# Design review: a minibinder for a DUF2283 domain-containing protein

The starting design was a 76-residue minibinder modelled against a DUF2283 domain-containing protein from Bacteroidota.

Starting design: DLIIRKAGGIVIEYPSDAKSIKDVNIRIDPNEDFNFEPIPEEEYDEDDENTLKFKSKDEKLTISFKDGQFTISIEN

Target, possibly one domain of the full protein: MKYRIDIGSPVDYEELVAYVIINGQQVALINQDKGSNAVMVELLDTHANGKGVEFDVLIEALQKAKKILLG

The binder's last strand lay alongside the target's N-terminal strand. Backbone hydrogen bonds joined binder I72 to target I7, binder I74 to target I5, and binder N76 to target K2 and Y3. Between them, binder S73 hydrogen-bonded to target D6, and binder E75 rested against target M1 and R4.

A second patch involved the target's C-terminal helix. Binder F34 and I74 leaned on target I68, which also shared a backbone hydrogen bond with binder G8. Salt bridges linked binder D33 to target K67 and binder E59 to target K64.

All structures and binding effects here are model predictions, and experiments might show otherwise.

## 1. G8→V/I72→L/N76→L

The triple swap G8→V/I72→L/N76→L was predicted to destabilize the complex, so the start remained the working design. In the binder's loop, V8 lost the backbone hydrogen bond to target I68 and only grazed that residue and target G71. Both leucines preserved the strand pairing, although L76 gave up asparagine's additional hydrogen bond to target K2 and gained contact with target K64. The loosened loop may have mattered, but the loss could not be assigned to any one swap.

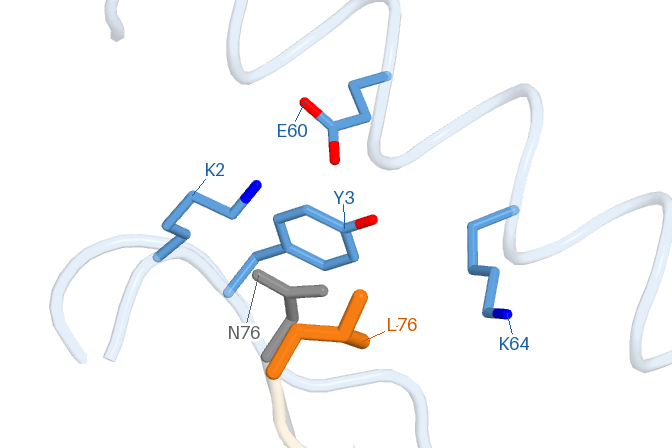
N76→L, with the old side chain in gray, the new one in orange, and target K2, Y3, E60 and K64 in blue. In every panel, a dashed line is a polar contact in that particular model; the description keeps to bonds found in a majority of the models.

## 2. I74→V

Trimming the binder's last strand with I74→V left predicted stability about the same, and the swap was not kept. Valine made the same backbone hydrogen bond to target I5 and still sat against target I68. Both side chains are hydrophobic and β-branched, which suits a strand, and isoleucine's extra carbon appeared dispensable.

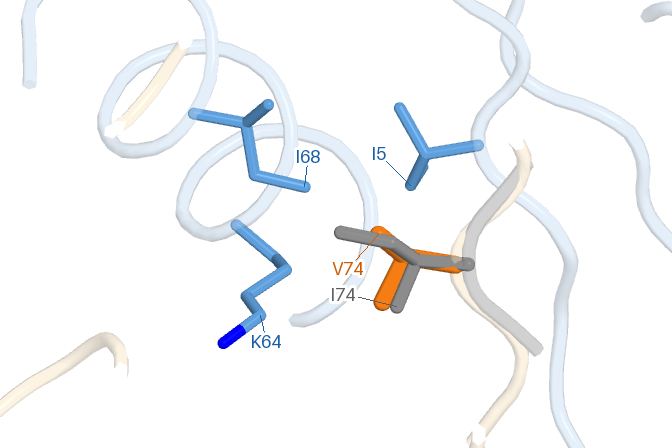
I74→V beside target I5, K64 and I68.

## 3. N76→Q

N76→Q, at the binder's C-terminus, made no appreciable difference to predicted binding and was set aside. The backbone still paired with target K2 and Y3. The longer amide exchanged a hydrogen bond to K2 for one to Y3 while lying against both, apparently an even trade.

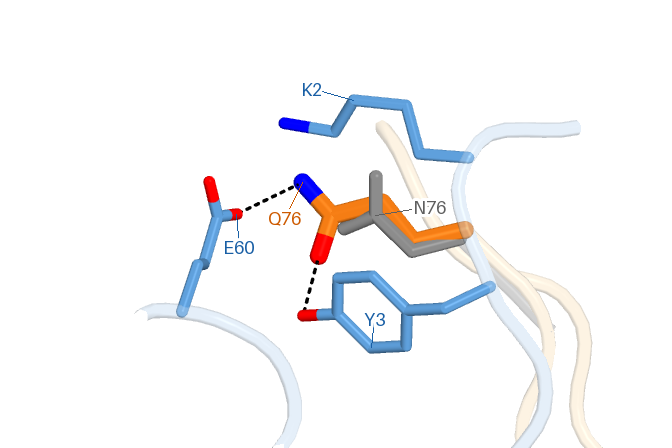
N76→Q with target K2, Y3 and E60.

## 4. G8→Y

The loop swap G8→Y brought a predicted gain and became part of the working design. Glycine had offered only a backbone hydrogen bond to target I68. Tyrosine retained it, settled against target K64 and I68, and added a hydrogen bond to K64. Next door, binder G9 gained a backbone hydrogen bond to target G71.

An aromatic ring with a polar tip plausibly suited this helix surface, where a hydrophobic side chain lay beside a lysine. The new contacts seemed to outweigh the loss of binder D33's packing and salt bridge with target K67, and of a hydrogen bond from binder N76 to target K2.

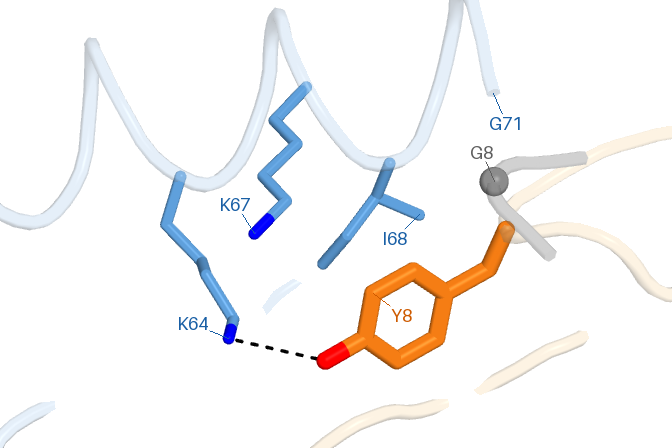
G8→Y among target K64, K67, I68 and G71.

## 5. E43→D

Predicted stability was essentially unchanged by E43→D, and the working design kept its glutamate. This binder loop position had no lasting contact with the target in either form. Shortening the side chain while preserving its charge probably altered little that the interface depended on.

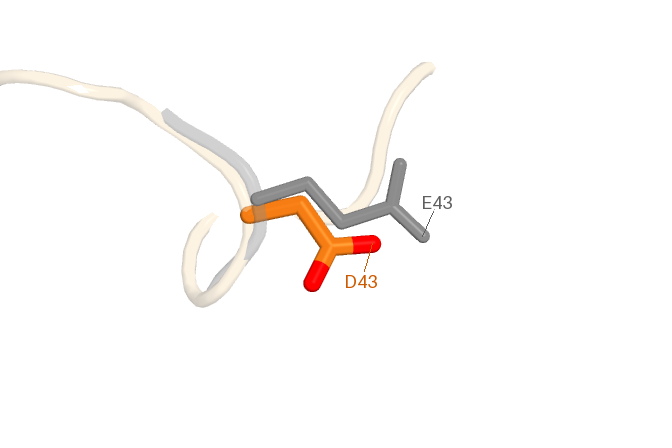
E43→D, with no target residue near enough to be drawn.

## 6. F70→H

F70→H, in the binder's last strand, gave a predicted loss and was dropped. Phenylalanine had only brushed target I7 and G8, and histidine made similarly faint contact with target I7 and L16. These contacts did little to explain the result. One possibility was that the more hydrophobic phenyl ring helped seat the strand within the binder's own fold.

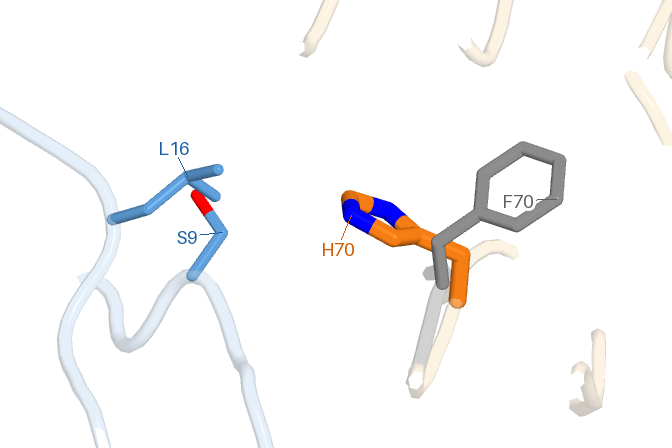
F70→H near target S9 and L16.

## 7. E75→R

Reversing a charge on the last strand with E75→R was predicted to be roughly neutral, and it was not adopted. Arginine lay against target M1 and R4, as glutamate had. Binder N76 gained contact with target K2 and hydrogen bonds to the backbone of target K2 and Y3, while binder Y8 lost its packing against target K64. Despite the neighboring target arginine, a negative charge did not seem essential here.

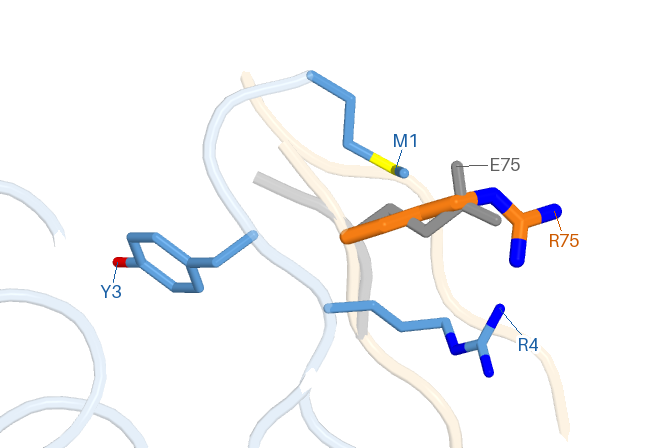
E75→R alongside target M1, Y3 and R4.

## 8. E75→H

At the same position, E75→H was predicted to destabilize the complex, so glutamate stayed. Histidine also touched target M1 and R4, but the adjacent binder N76 lost its backbone pairing with target K2 and Y3, gaining only a different hydrogen bond to Y3. The long, flexible glutamate and arginine may have let the strand end lie in place where a compact ring frayed it.

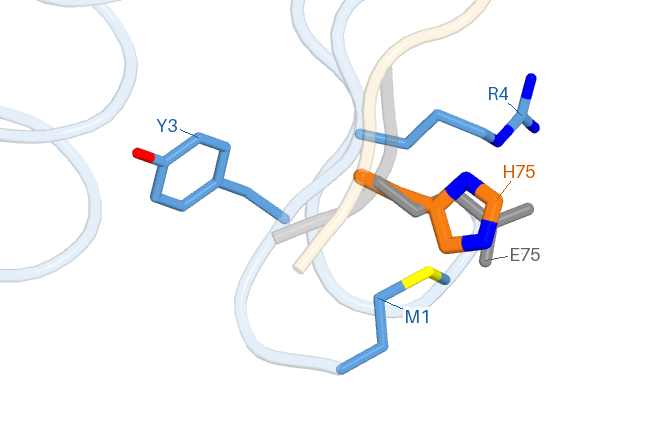
E75→H alongside target M1, Y3 and R4.

## 9. I72→W

The I72→W mutant showed a large predicted loss and was discarded. Like isoleucine, tryptophan paired through its backbone with target I7 and packed against it, so the contacts alone did not account for the drop. The bulky indole may have been hard to accommodate where the two strands met.

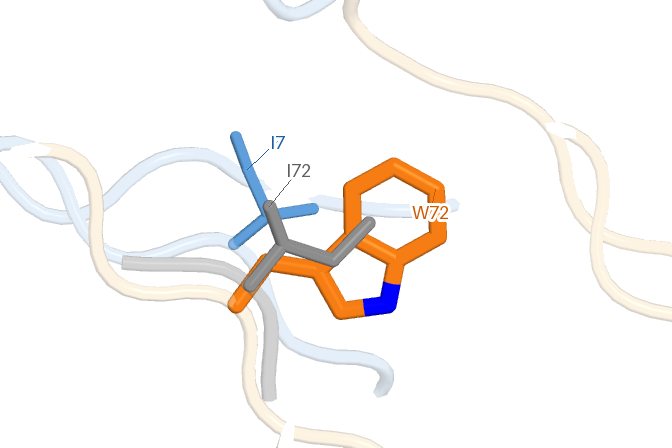
I72→W next to target I7.

## 10. S73→Y

One residue along the strand, S73→Y was predicted to destabilize the complex severely and was not kept. Serine had hydrogen-bonded to target D6. With tyrosine, the binder could not be placed reliably on the target, leaving no new contacts to interpret. A large ring might have crowded a site that suited a small hydroxyl group.

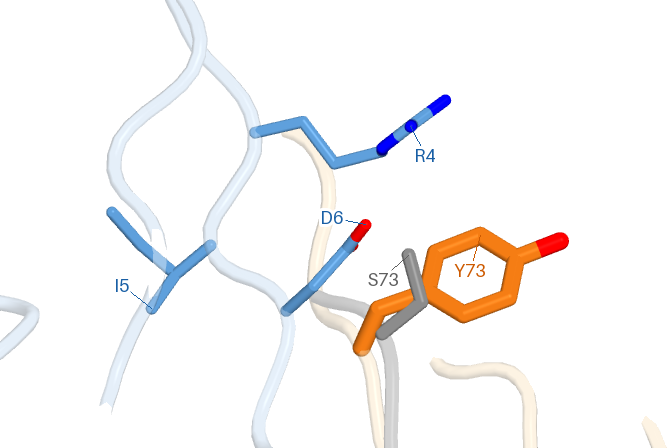
S73→Y with target R4, I5 and D6.

## 11. E41→K/T51→I/I74→V

Together, E41→K/T51→I/I74→V were predicted to stabilize the complex, and all three entered the working design. Binder positions 41, in a loop, and 51, in the fourth strand, made no persistent target contact before or after. V74 preserved the backbone bond to target I5 and the contact with target I68, while binder Y8 stopped packing against target K64.

Nothing in those contacts explained the gain. Since I74→V had been neutral alone in the starting design, the other swaps or the combination may have been responsible, perhaps through the binder's charge or fold.

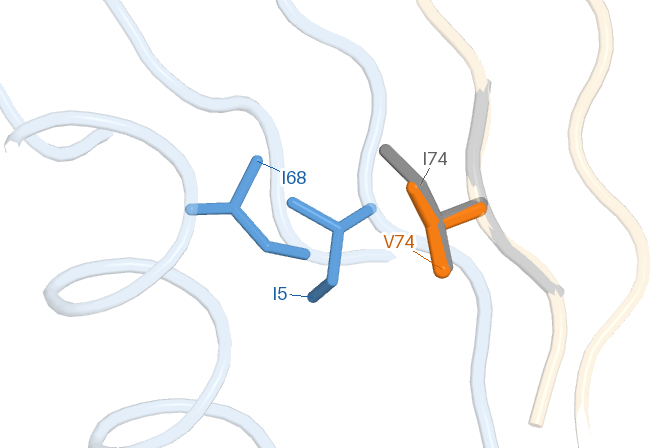
I74→V, one of this mutant's swaps, with target I5 and I68.

## 12. Y8→M

A predicted loss followed Y8→M, and the working design retained tyrosine. Methionine kept the loop's backbone hydrogen bonds, which by then reached both target I68 and G71, and still lay against I68. It lacked tyrosine's hydrogen bond to target K64, suggesting that the polar tip contributed something beyond hydrophobic contact.

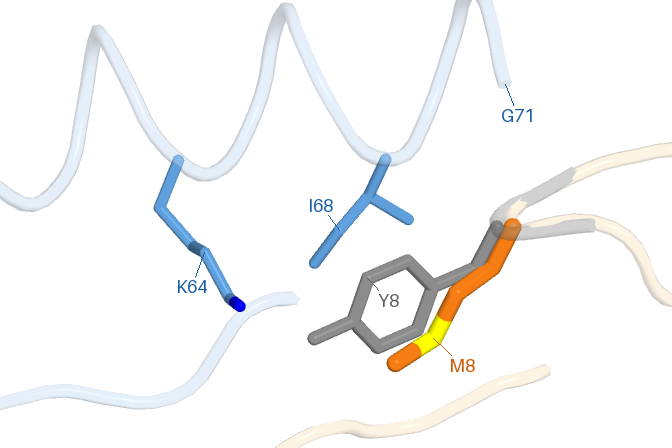
Y8→M beside target K64, I68 and G71.

## 13. S73→A

Removing a hydroxyl with S73→A was predicted to destabilize the complex, so serine remained. The hydrogen bond to target D6 disappeared, and alanine only skimmed target R4, I5 and D6. With both a smaller and a much larger replacement faring worse, this position appeared to favor a compact side chain able to donate a hydrogen bond to the aspartate.

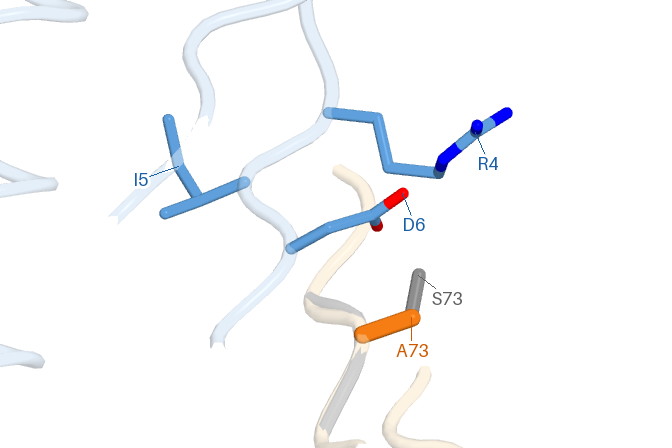
S73→A with target R4, I5 and D6.

## 14. F70→Q

F70→Q produced a large predicted loss and was rejected. In the working design at this stage, binder F70 rested on target L16, whereas the glutamine mutant yielded no dependable model of the complex. Taken with the histidine result, this suggested a need for a hydrophobic side chain, whether to cover the target leucine or to support the binder's own strand.

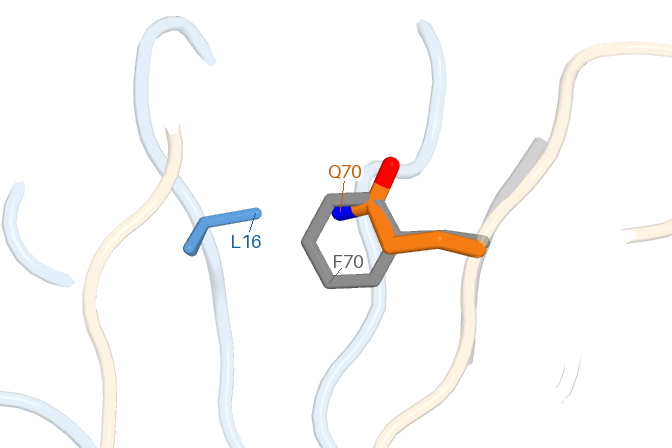
F70→Q near target L16.

## 15. I12→L

The swap I12→L, in the binder's second strand, gave a predicted gain and joined the working design. Neither residue made sustained contact with the target, but binder T71 newly packed against target D6. Leucine has the same volume as isoleucine with different branching, so it may have adjusted the binder's internal packing and indirectly improved the seating of the last strand.

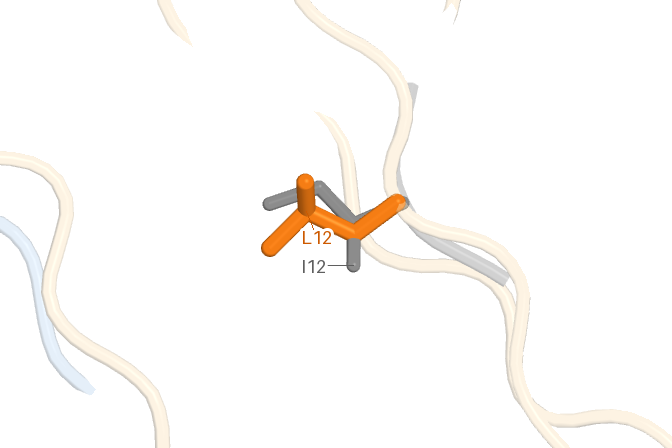
I12→L, with no target residue close enough to appear.

## 16. D1→G

At the binder's N-terminus, D1→G left predicted binding about where it was and was not carried forward. Neither aspartate nor glycine engaged the target consistently, and the charge on this loop end seemed to matter little.

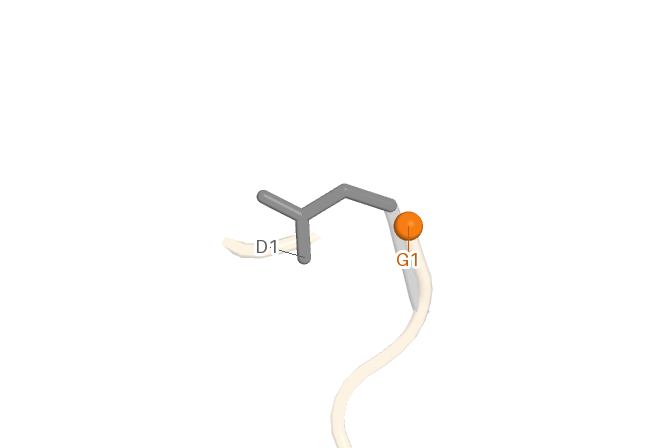
D1→G, with no target residue within drawing range.

## 17. G9→K

G9→K was predicted to destabilize the complex greatly, and the working design kept glycine. Lysine made no lasting target contact, and the backbone hydrogen bonds from binder positions 8 and 9 to target G71 both vanished. Binder T71 also lost its contact with target D6. Glycine can adopt backbone angles that other residues disfavor, and the loop probably needed that freedom to meet the target's C-terminus.

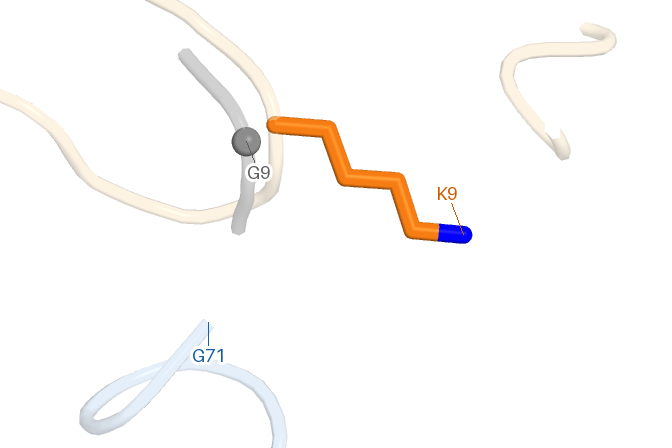
G9→K near target G71.

## The final design and what the target favors

The best design was mutant 15, which carried G8→Y/I12→L/E41→K/T51→I/I74→V. It showed a large predicted gain over the start, and its interface was modelled with confidence.

Final design: DLIIRKAYGIVLEYPSDAKSIKDVNIRIDPNEDFNFEPIPKEEYDEDDENILKFKSKDEKLTISFKDGQFTISVEN

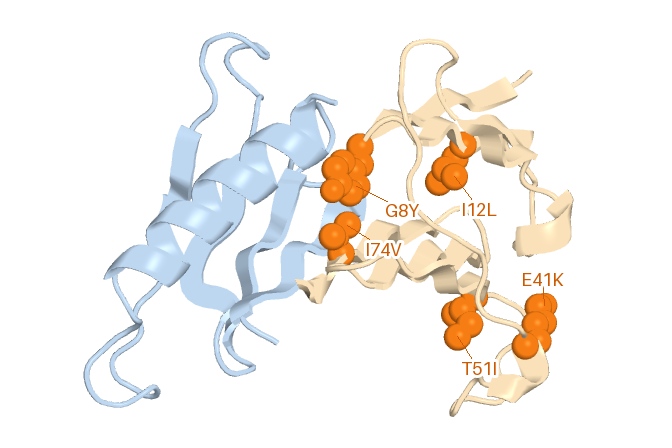
The whole final complex, with the target in pale blue, the binder in pale orange, and side chains that differ from the start as orange spheres.

The predictions favored a binder strand paired with target K2 through I7, held by the backbone of binder positions 72, 74 and 76. Along it, they favored hydrophobic F70 against target L16, a moderately sized aliphatic residue at 72 against target I7, and the small hydroxyl of S73 facing target D6. Binder position 74 accepted isoleucine or valine against target I68, 75 accepted glutamate or arginine, and 76 accepted either amide.

At the target's helix and C-terminus, the models favored tyrosine at binder position 8, covering target I68 and hydrogen-bonding to target K64, followed by a glycine whose backbone met target G71. The salt bridge from binder E59 to target K64 was present in both the starting and final designs, though never tested by a swap. Positions outside the interface also merited attention, as I12→L showed.

The predictions weighed most heavily against bulky aromatics at binder positions 72 and 73, glutamine at 70 and lysine at 9. They also disfavored histidine at 70 or 75, and swaps that removed the hydroxyl at 8 or 73.